# Side-chain changes in a minibinder designed against hemerythrin

The target is hemerythrin, an oxygen-carrying iron protein, from Sipunculidae: GFPVPDPFIWDASFKTFYDDLDNQHKQLFQAILTQGNVGGATAGDNAYACLVAHFLFEEAAMQVAKYGGYGAHKAAHEEFLGKVKGGSADAAYCKDWLTQHIKTIDFKYKGKL

The starting design is a 64-residue minibinder: MDSFVEFFRELVEKFASGSGSKEDLVSKMKELLSEISDDNYSGFSEAVKDAFQSMLDLLIRSSN

Computed backbone of the complex, before any changes:
């Protein structure tokens, strides 16, 4: 898999080249870094809200563009959110998931949104 | 958050499918964003509010 930044700070290797998406990714990196995880009822409430808002925007962009990978991409978001809500997504898991998700699944939409 | 998200997804689906008027859908999305600002979702960060604003901006520019 791709290396997880340590400290967990966004860098140019994560660029999708869509300003709105790249800015939201930077905000997710900071939320995870600041809060230490995004799961649970109390500790991750703001980071969870950031994730949901970001996923909603990304999915909307895919729908508007009629991107063919939308269904599979949304399913990956739902699977991750299920782990976060279920309390099984600690900080290390979330950092790894976001790193892999951006560089594998998100990168598939480059030039197509 | 869950009911807000579901309602917003419905608006995006209608927009993407060409269902309903563009102006009406944009107006409803503006109402939704106003609810976030009016403390109905107090505790949302500026990052969350910015993401929802970006969704509105996306829909406006993609209709051209």
């Amino acid at each position: 898999g791709f290396p997880v930044p340590d400290p967990f700070i966004w860098d140019a290797s994560f660029k999708t080249f869509y300003d709105d998406l790249d800015n939201q990714h930077k905000q997710l990196f900071q939320a995870i870094l600041t809060q230490g995880n995004v799961g649970g009822a109390t500790a991750g409430d703001n980071a969870y809200a950031c994730l949901v808002a970001h996923f909603l925007f990304e999915e909307a962009a895919m729908q508007v563009a009629k991107y063919g990978g939308y269904g599979a991409h949304k399913a990956a978001h739902e699977e991750f959110l299920g782990k976060v809500k279920g309390g099984s997504a600690d900080a290390a898991y979330c950092k790894d998931w976001l790193t892999q998700h951006i560089k594998t699944i998100d990168f598939k939409y480059k030039g197509k949104l | 958050m869950d009911s807000f998200v579901e309602f917003f997804r419905e608006l995006v689906e209608k927009f993407a499918s060409g269902s309903g008027s563009k102006e009406d859908l944009v107006s409803k999305m503006k109402e939704l964003l106003s609810e976030i600002s009016d403390d109905n979702y107090s505790g949302f960060s500026e990052a969350v509010k910015d993401a929802f604003q970006s969704m509105l901006d996306l829909l406006i520019r993609s209709s051209n």

The site is largely helical. Target Ala49, Val52, Ala53, Leu56, Phe57, Ala60 and Val64 form a nonpolar strip, with polar Asp20, Gln24 and Gln27 alongside. The binder meets it mainly through its first and third helices.

Every structure and binding outcome here comes from computation, and none from measurement. Each candidate makes changes to the best binder so far, called the parent sequence, and is compared with it.

## 1. Val5 to Ile and Ala51 to Tyr

This candidate ranks about level with the starting design, which remains the parent sequence. Binder Ala51 touches target Gln24 and Ala53; tyrosine adds Gln27, Cys50 and His54, hydrogen bonding to Gln27 and the Gln24 backbone. Binder residue 5 keeps target Val52 but loses Leu56. More contact does not necessarily mean higher predicted affinity.

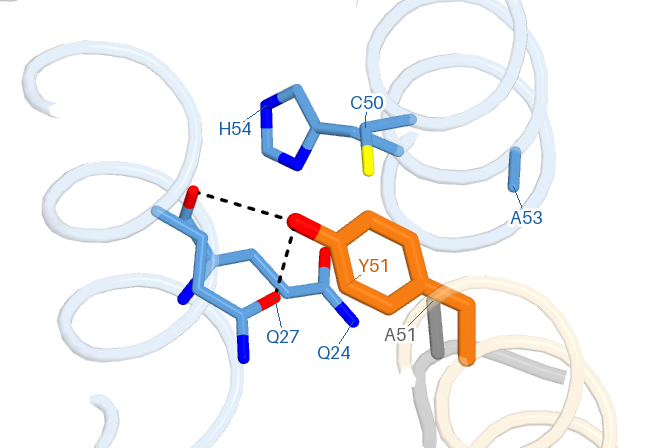
Ala51 to Tyr near target Gln24, Gln27 and His54, with the old side chain gray, the new one orange and target residues blue, as in every close-up. Only one of the repeated predictions is pictured each time, with dashes for its possible hydrogen bonds; some don't hold up in repeat predictions, and the text doesn't count them.

## 2. Ala47 to Asn

Predicted affinity is essentially unchanged, and asparagine is not retained. Like alanine, it rests against target Gln27, so this position seems to tolerate a polar group. Elsewhere, binder Glu6 gains a salt bridge to target Lys85, while binder Ser45 loses its hydrogen bond to target Asn46.

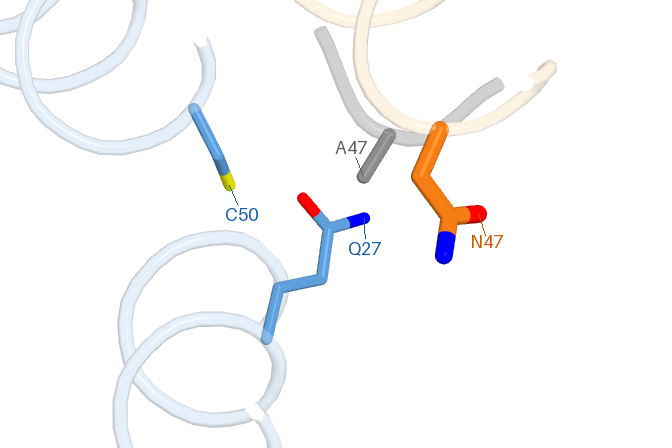
Ala47 to Asn beside target Gln27 and Cys50.

## 3. Ser54 to Phe

The change brings a large predicted loss and is discarded. Binder Ser54 lies against target Phe57, whereas the candidate cannot be placed reliably. A bulky, rigid ring may not fit there.

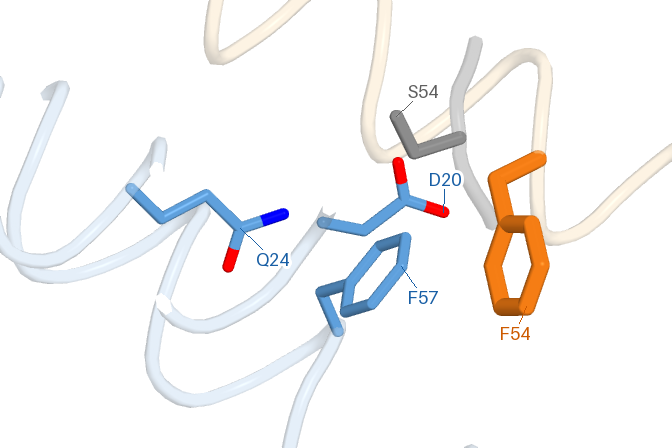
Ser54 to Phe with target Asp20, Gln24 and Phe57.

## 4. Phe15 to Leu and Phe44 to Asn

The pair ranks worse and is dropped. In the parent sequence, Phe15 touches target Val64, while loop residue Phe44 makes no consistent target contact. The candidate's binding position is uncertain, so contacts cannot show which lost ring matters.

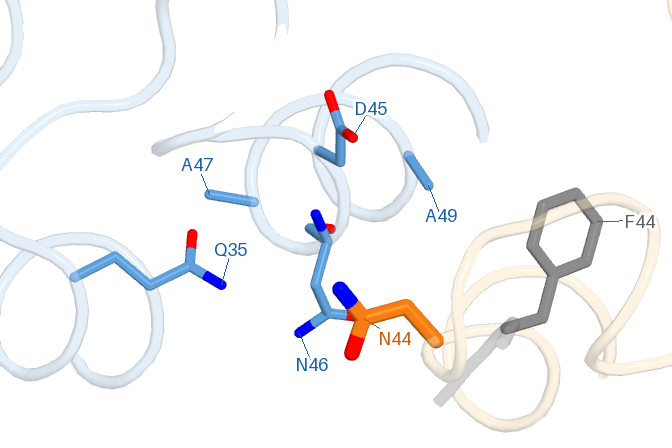
Phe44 to Asn, overlaid on the parent sequence's pose, near target Asn46 and Ala49.

## 5. Arg9 to Tyr and Leu58 to Gly

Predicted affinity is far lower, and neither change is kept. Binder Arg9 had touched target Leu56 and formed a salt bridge with Glu59; binder Leu58 had covered target Phe57, Ala60 and Ala61. No dependable pose emerges. Tyrosine removes the charge, while glycine removes a hydrophobic side chain and tends to destabilize helices, so either could contribute.

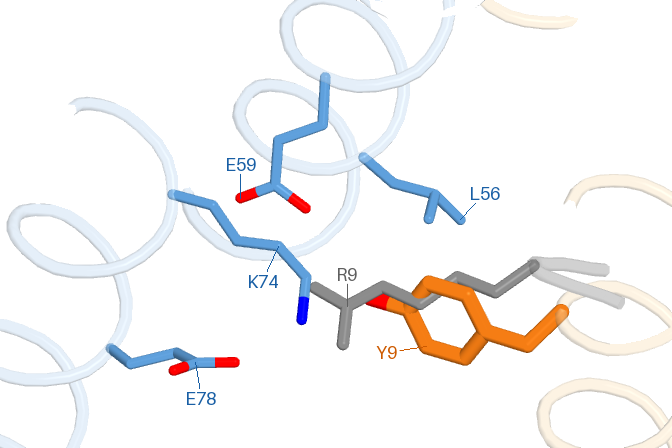
Arg9 to Tyr, superimposed on the parent sequence's pose, near target Leu56 and Glu59.

## 6. Leu58 to Ile and Leu59 to Phe

A predicted loss rules out this pair, whose placement is also uncertain. Isoleucine branches nearer the backbone than leucine and may fit target Phe57, Ala60 and Ala61 less well. Alternatively, phenylalanine may be too large at binder position 59, where leucine only grazes target Val64.

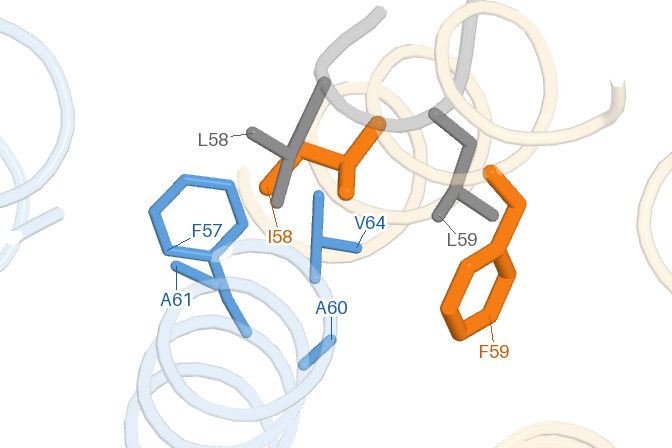
Leu58 to Ile and Leu59 to Phe with target Phe57, Ala60, Ala61 and Val64.

## 7. Phe15 to Gln and Ala51 to Val

The ranking hardly moves, so the parent sequence stands. Valine keeps alanine's contacts with target Gln24 and Ala53. Glutamine gives up target Val64, suggesting that the ring at binder position 15 is dispensable.

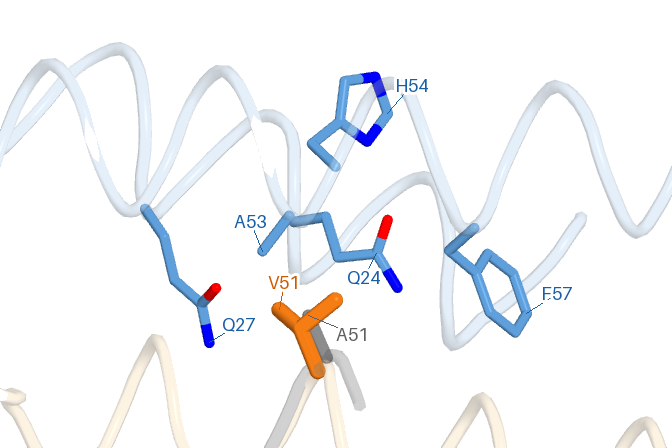
Ala51 to Val near target Gln24 and Ala53.

## 8. Val48 to Ala and Ser54 to Lys

With no clear predicted gain or loss, this pair is set aside. Binder residue 48 keeps target Ala49 but loses Cys50. Lysine retains target Phe57 and reaches Asp20, so binder position 54 can apparently hold a long side chain if it is flexible.

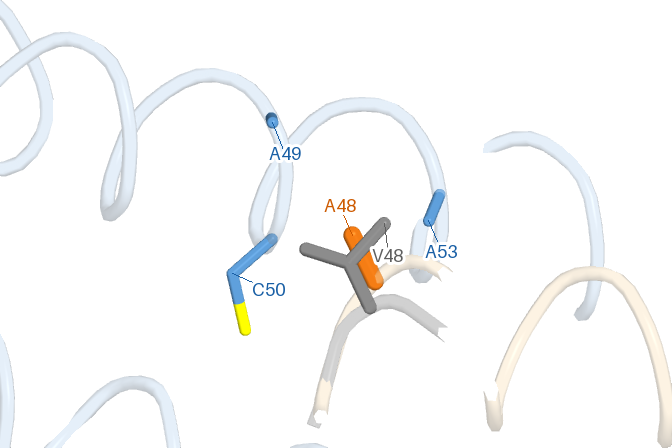
Val48 to Ala facing target Ala49, Cys50 and Ala53.

## 9. Met55 to Thr

This change gives a large predicted gain, and the candidate becomes the parent sequence. Methionine touches target Leu56 and Phe57, whereas threonine touches only Phe57. Elsewhere, binder Glu13 gains a salt bridge to target Lys74. The shorter side chain may let the helix settle more comfortably, although the contacts alone do not explain so large an effect.

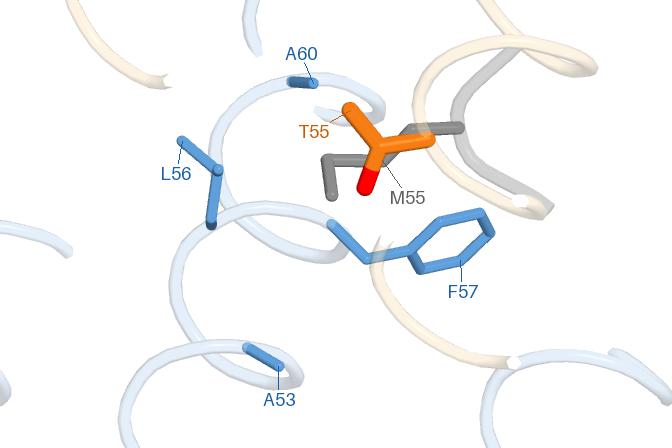
Met55 to Thr near target Leu56 and Phe57.

## 10. Asp2 to Arg and Ala16 to Leu

Predicted affinity stays about the same, and the pair is not adopted. Binder Asp2, by now without a consistent partner, becomes an arginine lying against target Tyr48. Leucine adds target Ala60 to alanine's contact with Gln63, without evident net benefit.

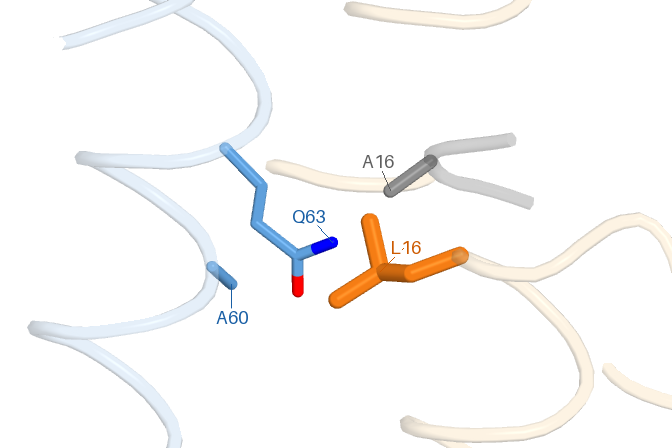
Ala16 to Leu beside target Ala60 and Gln63.

## 11. Ala16 to Leu and Ala51 to Thr

The candidate ranks better, and both changes join Thr55 in the parent sequence. Leucine again spans target Ala60 and Gln63. Binder Ala51 now touches only target Ala53, and threonine restores contact with Gln24; its methyl and hydroxyl groups plausibly suit this partly polar spot. The previous candidate hints that threonine matters, but neither change is tested alone.

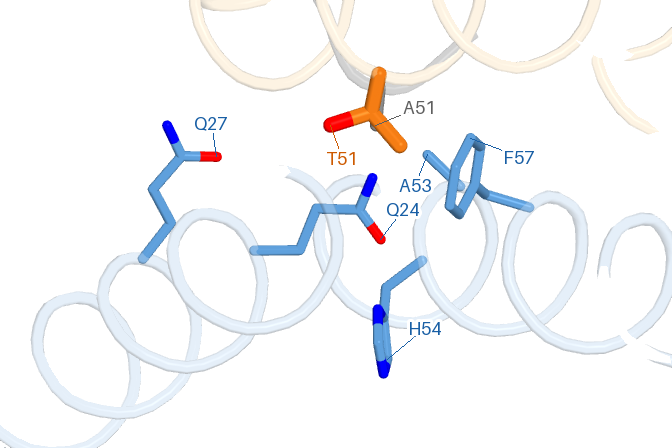
Ala51 to Thr near target Gln24 and Ala53.

## 12. Arg9 to Leu and Thr51 to Phe

These changes leave the ranking much as it was and are not carried forward. Leucine preserves arginine's contact with target Leu56, so a charge seems unnecessary here. Phenylalanine extends beyond target Gln24 and Ala53 to Gln27, Cys50 and His54. As with tyrosine, the ring fits without an apparent advantage.

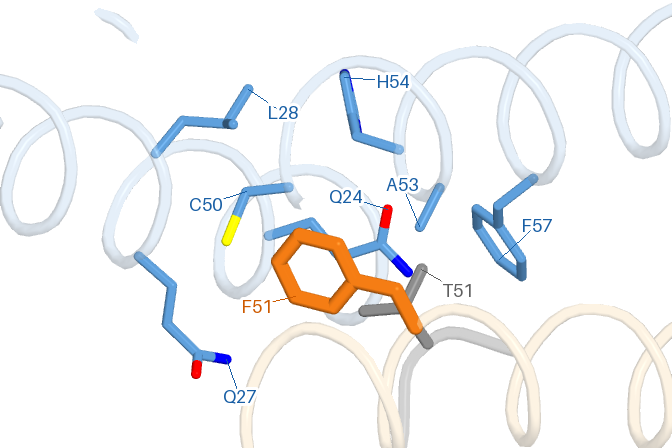
Thr51 to Phe among target Gln24, Gln27, Cys50, Ala53 and His54.

## 13. Val5 to Ile and Glu35 to Ile

Predicted affinity is higher, and both isoleucines enter the parent sequence. Binder Ile5 keeps target Val52 and additionally reaches Ala43 in a target loop. Binder residue 35, in the second helix, has no lasting target contact before or after, but could act through the fold. Since Ile5 also appears in the neutral first candidate, the credit remains unassigned.

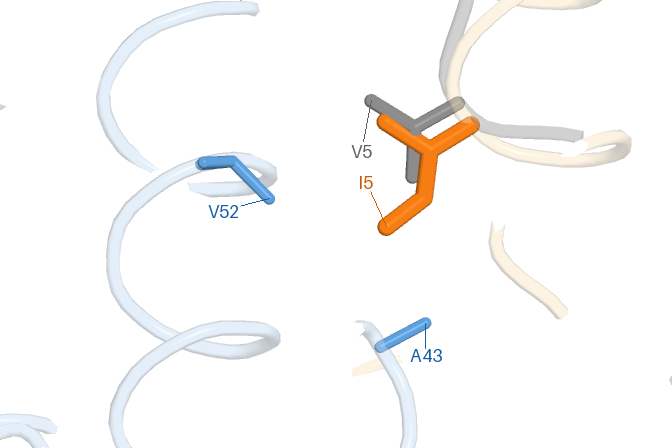
Val5 to Ile with target Ala43 and Val52.

## 14. Phe44 to Leu and Ser54 to Asp

The result is a predicted loss, and the parent sequence is kept. Binder Phe44 now lies against target Ala43 and Ala49, whereas leucine merely brushes Ala49. Aspartate, like serine, touches target Phe57, but its charge may be unwelcome near target Asp20, which lysine reached earlier.

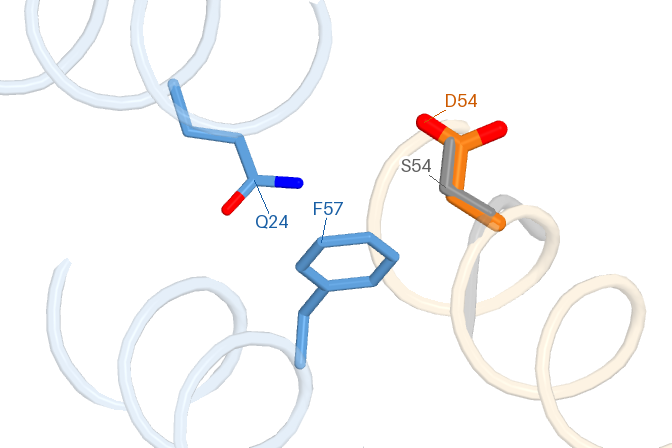
Ser54 to Asp near target Gln24 and Phe57.

## 15. Phe8 to Ile and Phe52 to Glu

This candidate ranks far worse and is rejected. Both original rings rest against target Leu56. Isoleucine scarcely reaches it, and glutamate retains only its contact with target Ala53. Uncovering the leucine while placing a charge on a nonpolar surface probably accounts for the loss.

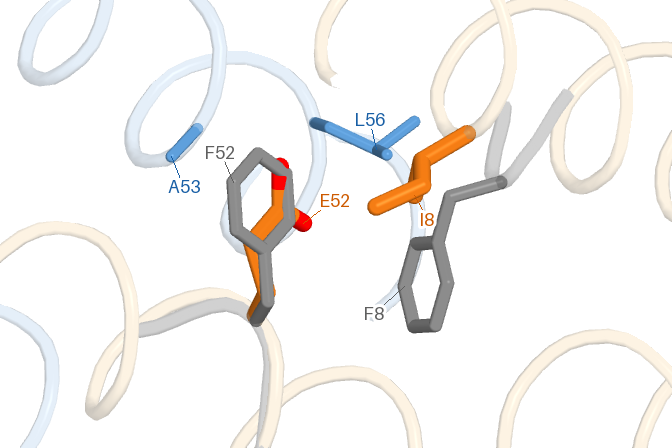
Phe8 to Ile and Phe52 to Glu with target Ala53 and Leu56.

## 16. Ser62 to Gly

Predicted affinity is lower, so serine stays. Its contact with target Val64 almost disappears with glycine. The binder also shifts, and its Met1 and Asp2 leave the target loop at Ala43 and Gly44. Glycine may loosen the end of the third helix that helps set the pose.

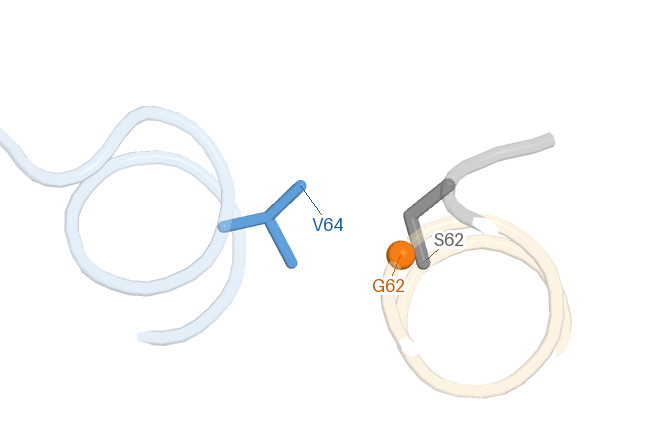
Ser62 to Gly beside target Val64.

## 17. Phe8 to Tyr and Phe44 to Leu

The pair ranks worse and is not retained. Tyrosine preserves the contact with target Leu56, but leucine loses target Ala43 and only skims Asn46 and Ala49. Every candidate replacing binder Phe44 shows a predicted loss, which implicates its ring, although another change always accompanies it.

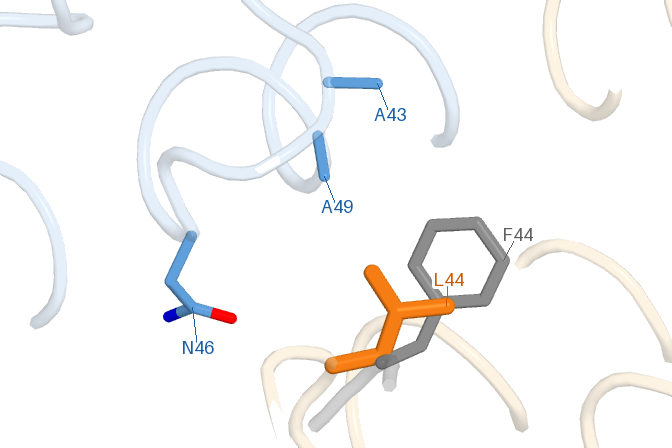
Phe44 to Leu near target Ala43, Asn46 and Ala49.

## What the predictions favor

The best design is candidate 13, which carries Ile5, Leu16, Ile35, Thr51 and Thr55. It ranks far better than the starting design, and its interface is predicted with confidence.

Its sequence is: MDSFIEFFRELVEKFLSGSGSKEDLVSKMKELLSIISDDNYSGFSEAVKDTFQSTLDLLIRSSN

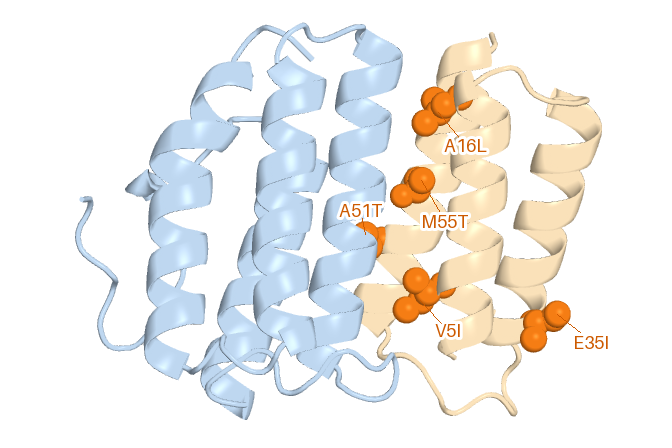
The final complex, with the target pale blue, the binder pale orange and side chains that differ from the start as orange spheres.

The predictions favor hydrophobic cover for the target's nonpolar strip. Binder Phe8 and Phe52, supported by Val12, meet target Leu56, and binder Leu58 spans target Phe57, Ala60 and Ala61. Binder Ile5 and Phe44 lie against target Ala43, while binder Leu16 reaches target Ala60 and Gln63.

Around target Phe57, compact polar side chains appear to suit the binder: serine at 54 and, most clearly, threonine at 55. The best design also has threonine at 51, where large rings add contacts without an evident predicted gain.

The predictions argue most directly against phenylalanine at binder position 54 and glycine at 62. With less certainty, because the changes come in pairs, they also disfavor acidic side chains at 52 or 54 and replacing Phe8, Phe44 or Leu58.